# Mutating a nanobody against a nuclear transport factor 2 family protein

The target is a nuclear transport factor 2 family protein from Pelagibacterium.

Target sequence: MDEPERIVTSWCDAITRRDKDAFLGLCHEAVAFYGPEGAGVGHEVVSDWFDAEPMRITIKDMRTDGLTVRLDHHIDWLDANGDVEYEADNAAQIEIRDAKVYSYRRVEEPPHVAEDPVVSP

Starting nanobody, numbered sequentially along the chain: QVQLVESGGGLVQPGGRLRLSCAASGFTFITYKMQWYRQSPGTERELVAAIRWLFGRIDYGDSVKGRFTISRDNAKTTVYLEMNSLKPEDTATYYCSATHGSTTYWGRGTQVTVSS

The predicted pose of the binder on its target:
């Protein structure tokens, strides 16, 4: 497993285990989260997000190009009892800098049309 | 401190449309799950729509899918509900809510009445 993939795995695992100190320790001080409904920057925002949205992340696939990791993952959002209240598949592009998550950018749709037929069986 | 102020309710004919707004203040808007709930006379409060920031996750109640659209404007700290093809059964008090972890805040509600 490449170092960027190991970092992303540990970061997702910290979220799933609700280990906030480990999560923040793997976030660059200038970390930025980009979603379709806006962007948030810095430890204060991502710390607040961590508390706001308890979830379990299951990694489905990672594709690495240098310090960029394309992450396909499943998210279970949890209620106050720790039970799954909603779930969905998502994709994101993650940038690593200084051995930490520098950015997490939600991608609209998995880009399957042009790239996959050649590498399948 | 935390304030959620709904507006845009009113009386409308079946098949009509309305746009509800909820102006929010007193918290870090982007990290909150923003929601619309409604309560009809004689029923329990039910989820109409919910929207999150990071994953763009949007949920709709089954009875409003395809007719209602939730959206948010983070710069104006405002959440919207576009209601189309309104039916008499949509008559209710509509409440804006904001959830962070296990804490939920509620607005005072705005009345929507769909009647001929």
């Amino acid at each position: 497993m490449d170092e960027p993939e190991r970092i992303v795995t540990s970061w997702c695992d910290a979220i799933t285990r609700r280990d906030k100190d480990a999560f923040l320790g793997l976030c660059h001080e200038a970390v930025a989260f980009y979603g379709p409904e806006g962007a948030g920057v810095g430890h204060e925002v991502v710390s607040d997000w961590f508390d706001a949205e308890p979830m379990r992340i299951t990694i489905k696939d990672m594709r690495t190009d240098g310090l960029t990791v394309r992450l396909d993952h499943h998210i279970d959002w949890l209620d106050a009892n720790g039970d799954v209240e909603y779930e969905a598949d998502n994709a994101a592009q993650i940038e690593i800098r200084d051995a930490k998550v520098y950015s997490y950018r939600r991608v609209e749709e998995p880009p399957h049309v042009a790239e996959d037929p050649v590498v399948s069986p | 401190q935390v304030q959620l102020v709904e507006s845009g309710g009113g009386l409308v004919q079946p098949g009509g449309r309305l746009r509800l707004s909820c102006a929010a203040s007193g918290f870090t808007f982007i990290t909150y799950k923003m929601q619309w709930y409604r309560q009809s006379p004689g029923t329990e409060r039910e989820l109409v729509a919910a929207i999150r920031w990071l994953f763009g996750r949007i949920d709709y109640g089954d009875s409003v899918k395809g007719r209602f659209t939730i959206s948010r404007d983070n710069a104006k700290t405002t959440v919207y509900l576009e209601m189309n093809s309104l039916k008499p059964e949509d008559t209710a008090t509509y409440y804006c809510s904001a959830t962070h972890g296990s804490t939920t805040y509620w607005g005072r509600g705005t009345q929507v009445t769909v009647s001929s």

All structures and binding effects described here are computed predictions, not measurements.

## Asparagine in place of Ile30

The starting nanobody serves as the first template. Its Ile30, in CDR1, rests against the target's Gly38 and Ala39. What asparagine produces here is much weaker predicted binding, and the template stays. The mutant cannot be placed reliably on the target. A polar amide is probably a poor cover for a surface made of backbone and a methyl group.

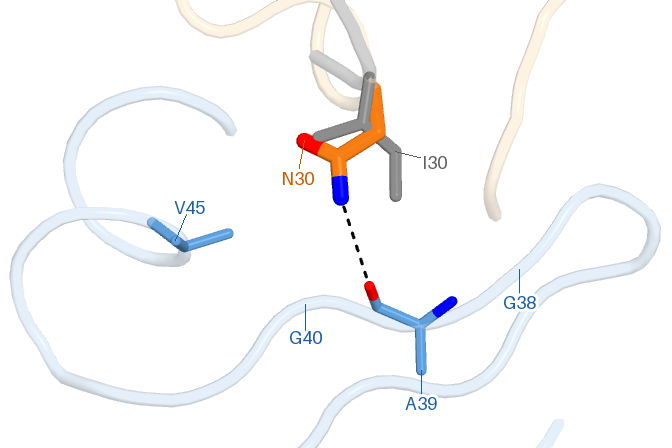
Asparagine (orange) in place of Ile30 (gray), with target residues in blue, including Gly38 and Ala39. Each close-up shows one of several predicted models, with close polar atoms joined by dashes; the description keeps to bonds found in a majority of the models.

## Tyrosine in place of Leu54

Leu54, in CDR2, sits among the target's aromatic Phe33, Trp49 and Tyr104. The tyrosine mutant's predicted affinity falls sharply, and leucine is retained. No dependable complex emerges, but a longer, rigid ring with a hydroxyl may not fit the space that leucine fills.

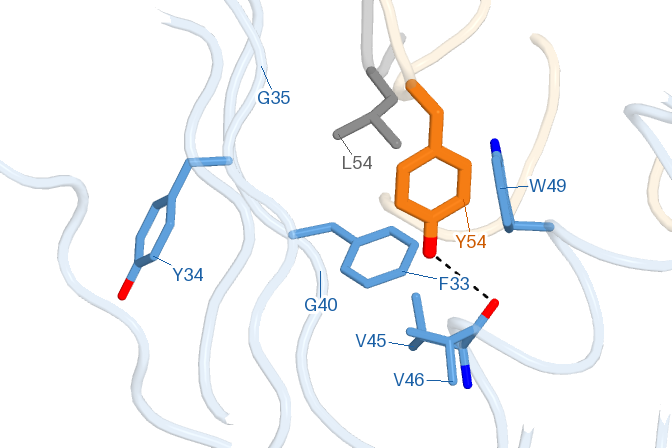
Tyrosine in place of Leu54, near target Phe33 and Trp49.

## Asparagine in place of Leu54

Asparagine now takes the same position among the target's aromatic rings. It seems to hurt predicted binding badly, leaving the pose uncertain, and is discarded. Asparagine is roughly leucine-shaped but polar, so the two mutants together suggest that this site requires both moderate size and hydrophobicity.

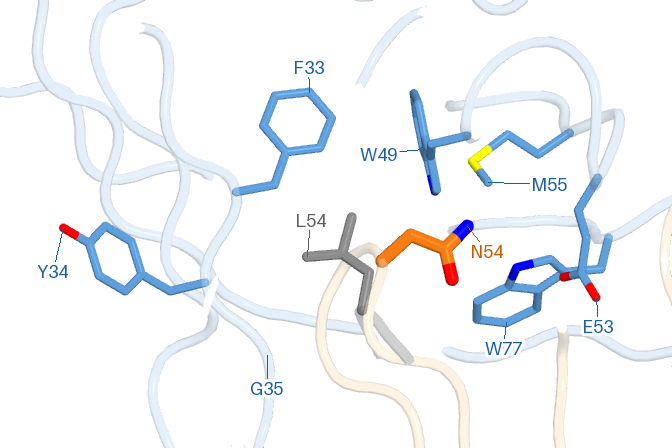
Asparagine in place of Leu54, near target Phe33, Trp49 and Met55.

## Histidine in place of Thr31

Thr31, in CDR1, lies against Asp48 and Trp49 of a target helix and hydrogen-bonds to the aspartate. Histidine yields far weaker modelled binding, so threonine stays. The model settles on no trustworthy arrangement. Imidazole can donate a hydrogen bond too, but it may be too bulky this close to the helix.

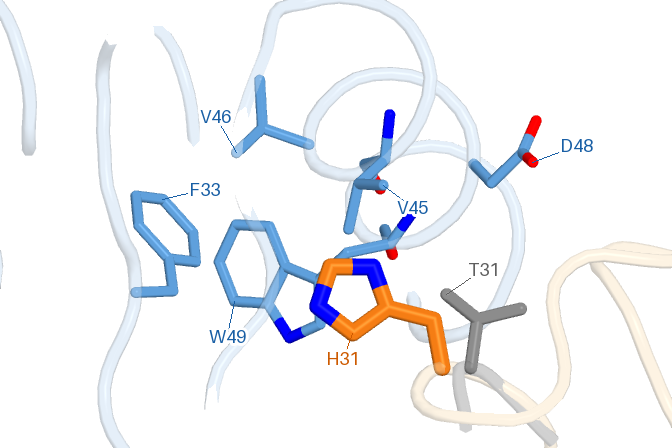
Histidine in place of Thr31, near target Asp48 and Trp49.

## Glutamine in place of Arg57

Arg57, in CDR2, leans on the target's strand residues Trp77 and Tyr86. Predicted affinity is about maintained with glutamine, and the template is unchanged. Glutamine keeps those contacts and reaches target Ala88, while the nanobody's Asp59 meets Tyr86. Positive charge appears dispensable here.

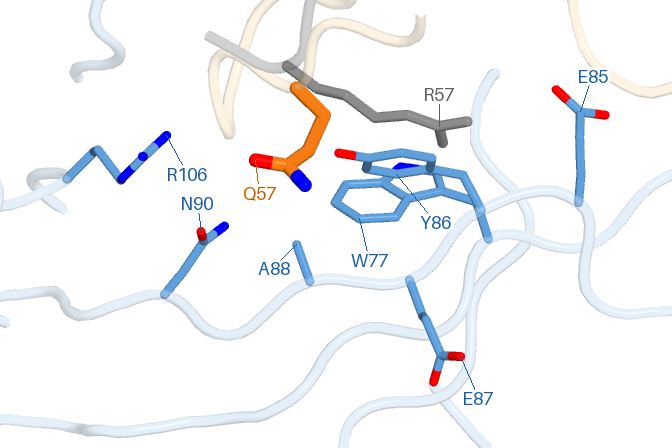
Glutamine in place of Arg57, near target Trp77, Tyr86 and Ala88.

## Threonine in place of Trp53, tyrosine in place of Phe55

Both positions are in CDR2. Trp53 contacts the target's Phe33, Glu37 through Gly40, Val45 and Trp49, and hydrogen-bonds to the Gly38 backbone. Phe55 touches target Trp49, Met55, Ile75, Trp77, Asn90 and Tyr104, and its backbone hydrogen-bonds to Arg106.

The pair seems very harmful to predicted binding and is dropped. No credible pose remains. Losing the broad indole surface is a plausible cause, but the two mutations cannot be separated.

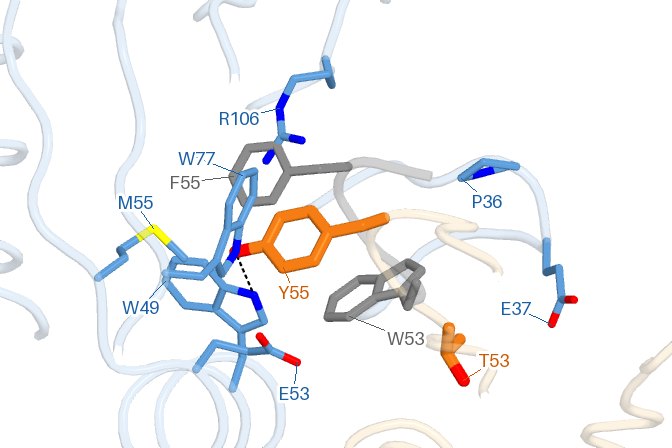
Threonine in place of Trp53 and tyrosine in place of Phe55, near target Glu37, Trp49 and Trp77.

## Glutamate in place of Phe55

This mutation puts a charge where Phe55 meets largely hydrophobic target residues, including Trp49, Ile75 and Trp77. What it produces is essentially unaltered predicted binding, and it is not adopted.

Glutamate hydrogen-bonds to target Trp49 and keeps the Trp77 contact and the backbone bond to Arg106. It also approaches the like-charged target Glu53, and the nanobody's Arg52 loses its salt bridge to target Glu85. That all this is tolerated suggests the phenyl ring contributes less than its contacts imply.

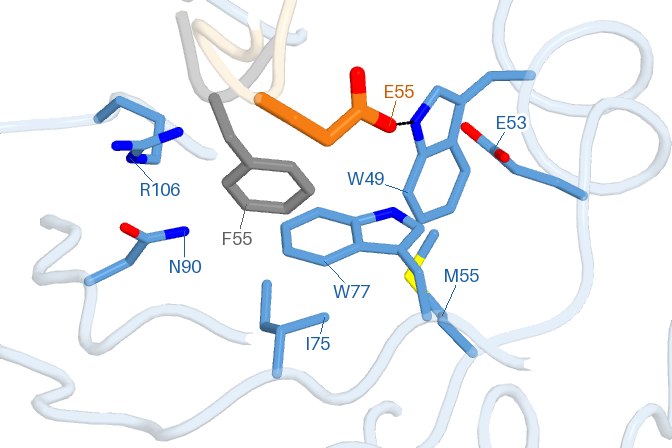
Glutamate in place of Phe55, near target Trp49, Glu53, Trp77 and Arg106.

## Glycine in place of Trp53

Glycine removes the side chain that spans the target's Glu37 to Gly40 stretch and helical Val45 and Trp49. The mutant's computed affinity decreases, and tryptophan remains. Its position on the target is uncertain. The likely costs are an unfilled space and a more flexible CDR2.

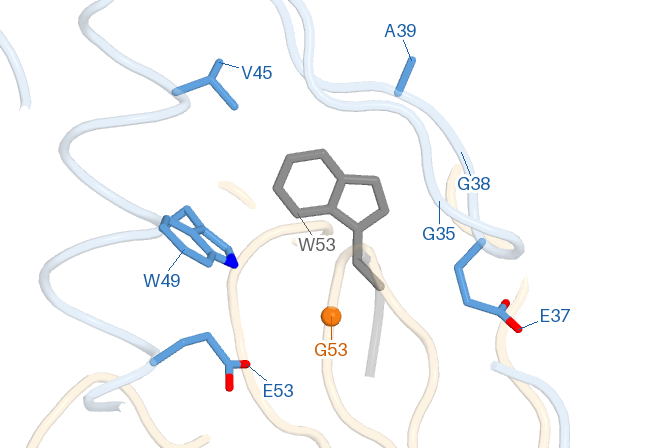
Glycine in place of Trp53, near target Gly38, Val45 and Trp49.

## Glycine in place of Arg52

Arg52, in CDR2, forms salt bridges with the target's Glu53 and Glu85. Glycine appears to damage predicted binding severely and is rejected. The model offers no reliable complex. Removing a positive charge from between acidic residues is one likely reason, and loosening the loop may be another.

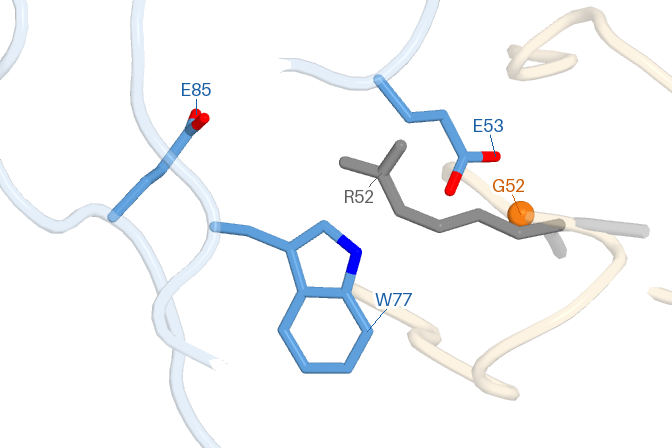
Glycine in place of Arg52, near target Glu53, Trp77 and Glu85.

## Serine in place of Phe55

Serine puts a small hydroxyl side chain where the phenyl ring reaches toward target Trp49, Met55, Ile75 and Trp77. The result is tighter predicted binding, and this mutant becomes the template.

Ser55 touches only target Trp77, so the contacts do not explain the gain. Perhaps the ring is crowded and a small residue lets the loop settle more comfortably.

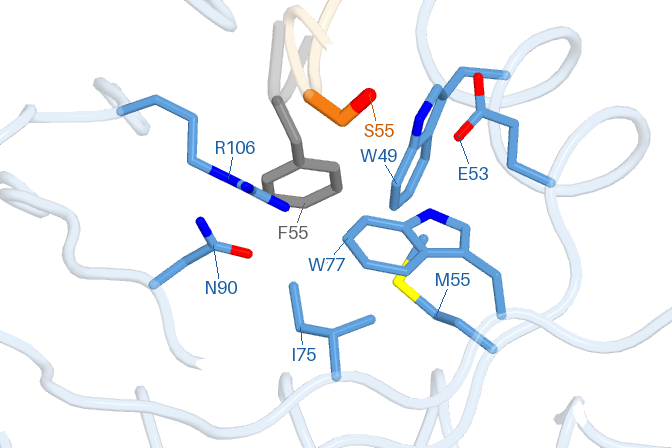
Serine in place of Phe55, near target Trp49, Trp77 and Arg106.

## Tryptophan in place of Arg57

In the Ser55 template, Arg57 rests on the target's Tyr86. Predicted affinity decreases with tryptophan, and arginine stays. The indole finds no stable contact with the target, so it apparently gives up arginine's packing without replacing it. A new salt bridge between the nanobody's Lys33 and target Glu85 does not make up the difference.

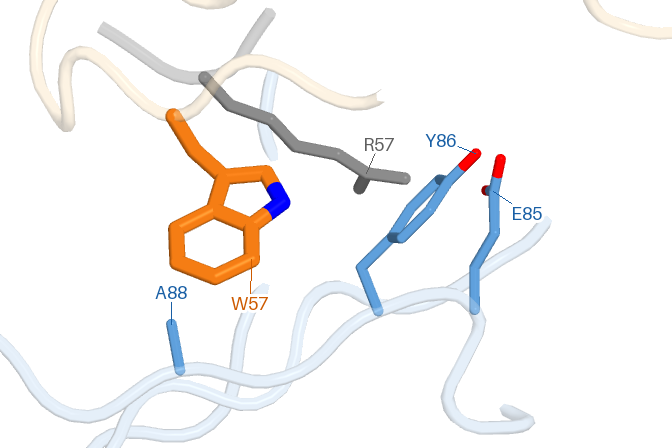
Tryptophan in place of Arg57, near target Glu85, Tyr86 and Ala88.

## Valine in place of Ser55, threonine in place of Gly101

Ser55 touches target Trp77, while Gly101, in CDR3, only grazes target Ala52. Together the mutations seem to hurt predicted binding, and neither is kept.

Valine contacts target Trp77 and Tyr86, and threonine meets target Asp51, so added contact again fails to track the outcome. Both residues are beta-branched and could restrict their loops, but either might be responsible.

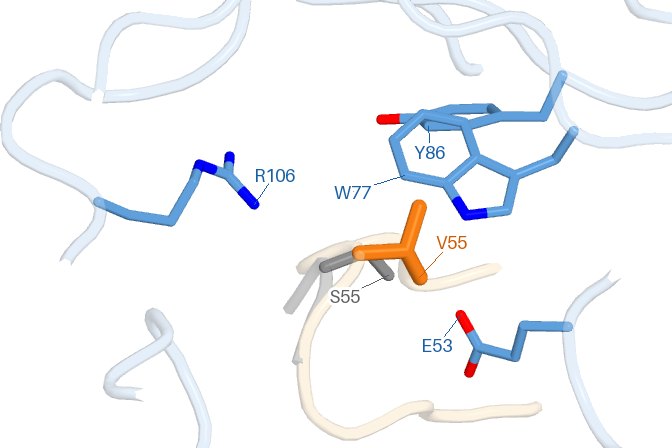
Valine in place of Ser55, near target Trp77, Tyr86 and Arg106.

## Arginine in place of Lys33, methionine in place of Ile51

Lys33, in CDR1, scarcely reaches target Glu85, and Ile51, in CDR2, lies against target Glu37. What the pair produces is stronger predicted binding, and both mutations enter the template.

Arg33 forms a salt bridge with Glu85, while Met51 preserves the Glu37 contact. The nanobody's Ile30 also gains packing against target Gly38, and its Arg52 against target Glu53 and Trp77. Arginine's reach and flexible methionine's fit could both help, and neither is tested alone.

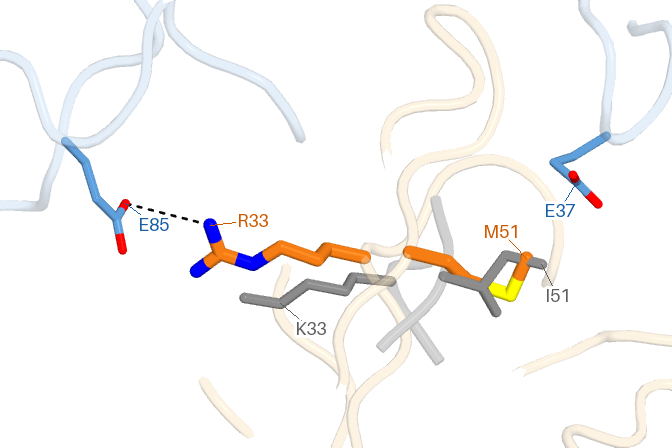
Arginine in place of Lys33 and methionine in place of Ile51, with target Glu85 and Glu37.

## Tryptophan in place of Arg57, with Arg33 and Met51 present

In this template, Arg57 contacts both Trp77 and Tyr86 of the target. The tryptophan mutant's predicted affinity increases, and it becomes the new template.

This time the indole lies against both aromatic residues, where its broad face can plausibly pack better than arginine. The same mutation was unfavorable before positions 33 and 51 changed, so those changes may shift the nanobody enough to bring the rings together. A mutation's value depends on its background.

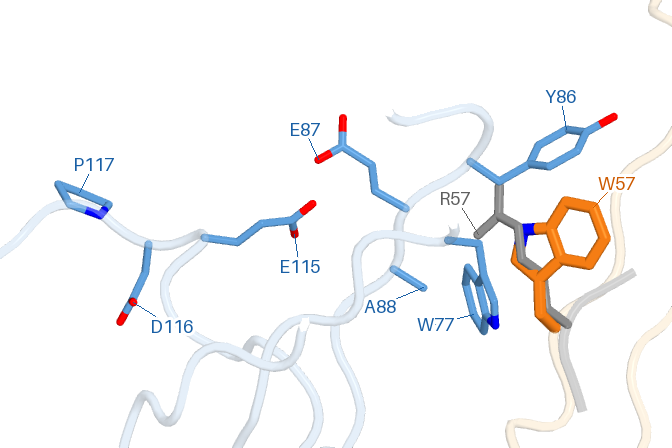
Tryptophan in place of Arg57, near target Trp77, Tyr86 and Ala88.

## Phenylalanine in place of Trp53, aspartate in place of Gly101

Trp53 retains its broad packing and its hydrogen bond to target Gly38. Gly101 now makes a backbone-to-backbone hydrogen bond with target Ala52. The combination seems to hurt modelled binding greatly and is set aside.

No convincing pose is found. Phenylalanine lacks the indole's size and its hydrogen-bond donor, while aspartate brings negative charge near target Asp51 and Glu53. Either could account for the loss.

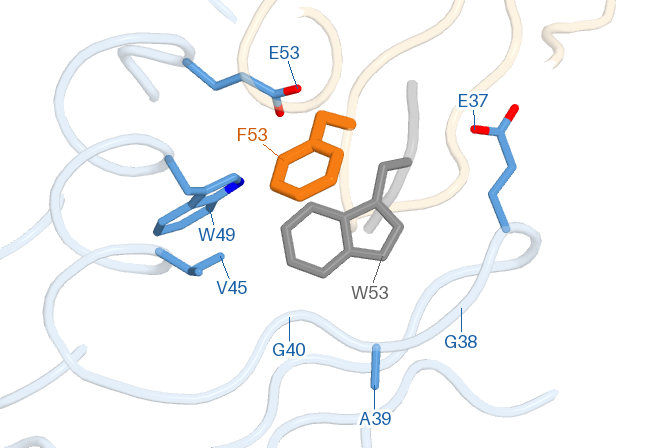
Phenylalanine in place of Trp53, near target Gly38, Val45 and Trp49.

## Histidine in place of Thr28, tryptophan in place of Ser55

Thr28, in CDR1, just brushes target Asp48. Ser55 contacts target Trp77, and in this template its backbone hydrogen-bonds to Arg106. The double mutation gives much weaker predicted binding, so the template stands.

His28 touches target Glu44 and Asp48, hydrogen-bonding to the latter. Trp55 reaches target Trp49, Met55, His73, Ile75, Trp77 and Tyr104, with backbone bonds to Asn90 and Arg106. However, the nanobody's Trp53 loses contact with target Val45. Bulk at position 55 may displace that neighbor, consistent with serine's advantage over phenylalanine, although histidine could share the blame.

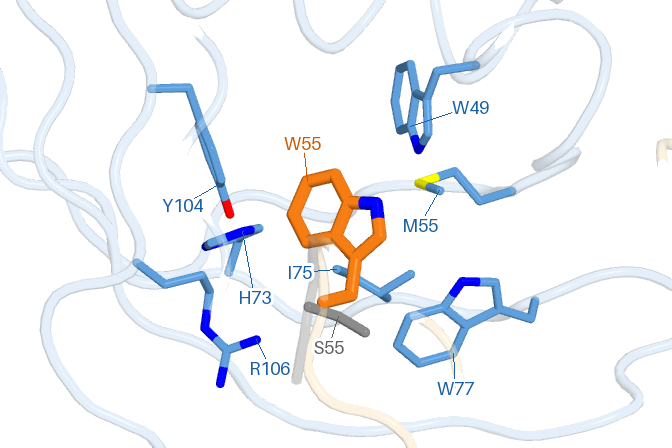
Tryptophan in place of Ser55, near target Trp49, His73, Trp77 and Tyr104.

## Arginine in place of Gly101

Arginine adds a long, positive side chain where the Gly101 backbone bonds to target Ala52. The mutant's predicted affinity drops steeply, and glycine is kept. The complex cannot be modelled with confidence. Nearby acidic target residues might seem to invite arginine, but the close backbone approach probably leaves little room. The threonine and aspartate mutants fit this reading, though each carries a second mutation.

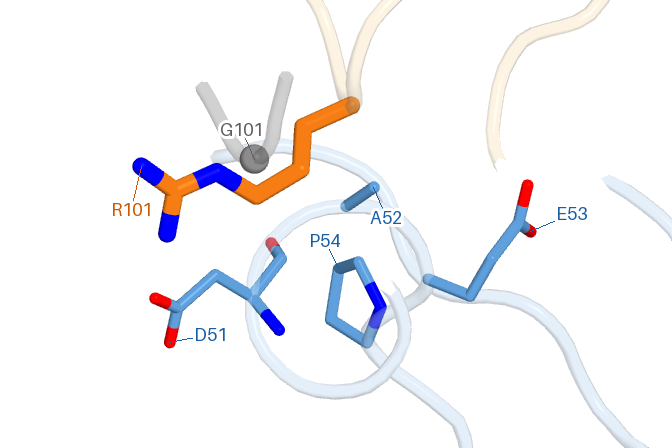
Arginine in place of Gly101, near target Asp51, Ala52 and Glu53.

## What the target asks of a binder

The best design carries arginine in place of Lys33, methionine in place of Ile51, serine in place of Phe55 and tryptophan in place of Arg57. Its interface is modelled with confidence, and its predicted binding is far better than the starting nanobody's.

Final nanobody: QVQLVESGGGLVQPGGRLRLSCAASGFTFITYRMQWYRQSPGTERELVAAMRWLSGWIDYGDSVKGRFTISRDNAKTTVYLEMNSLKPEDTATYYCSATHGSTTYWGRGTQVTVSS

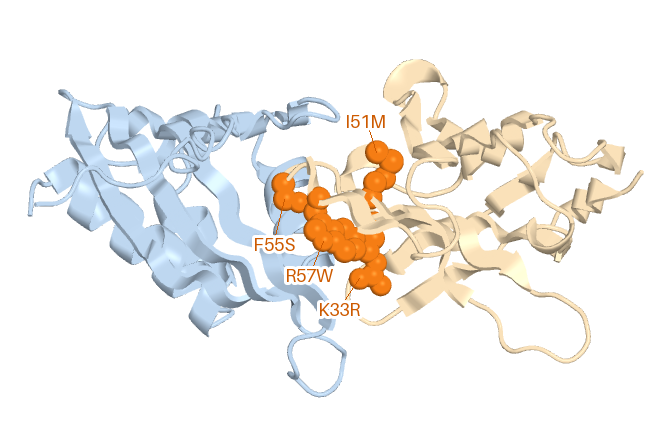
The final complex, with the target in pale blue, the nanobody in pale orange and side chains that differ from the start as orange spheres.

The predictions favor a hydrophobic core in CDR2: tryptophan at 53, spread between target Gly38 and Trp49, and leucine at 54, among target Phe33, Trp49 and Tyr104. Position 55 does best with small, polar serine. Tryptophan at 57 is favored with Arg33 and Met51 present, when it reaches target Trp77 and Tyr86.

Around this core, the models favor arginines at 33 and 52, paired with target Glu85 and Glu53 respectively, and hydrophobic Ile30 against target Gly38. Along the target helix, compact Thr31 and the untested His100 hydrogen-bond to Asp48, while Gly101 allows a backbone bond to Ala52.

The predictions argue against shrinking Trp53, removing the Arg52 side chain, placing polar residues at 30 or 54, and adding bulk at 31, 54, 101 and probably 55. On this target, extra contacts alone are a poor guide to predicted affinity.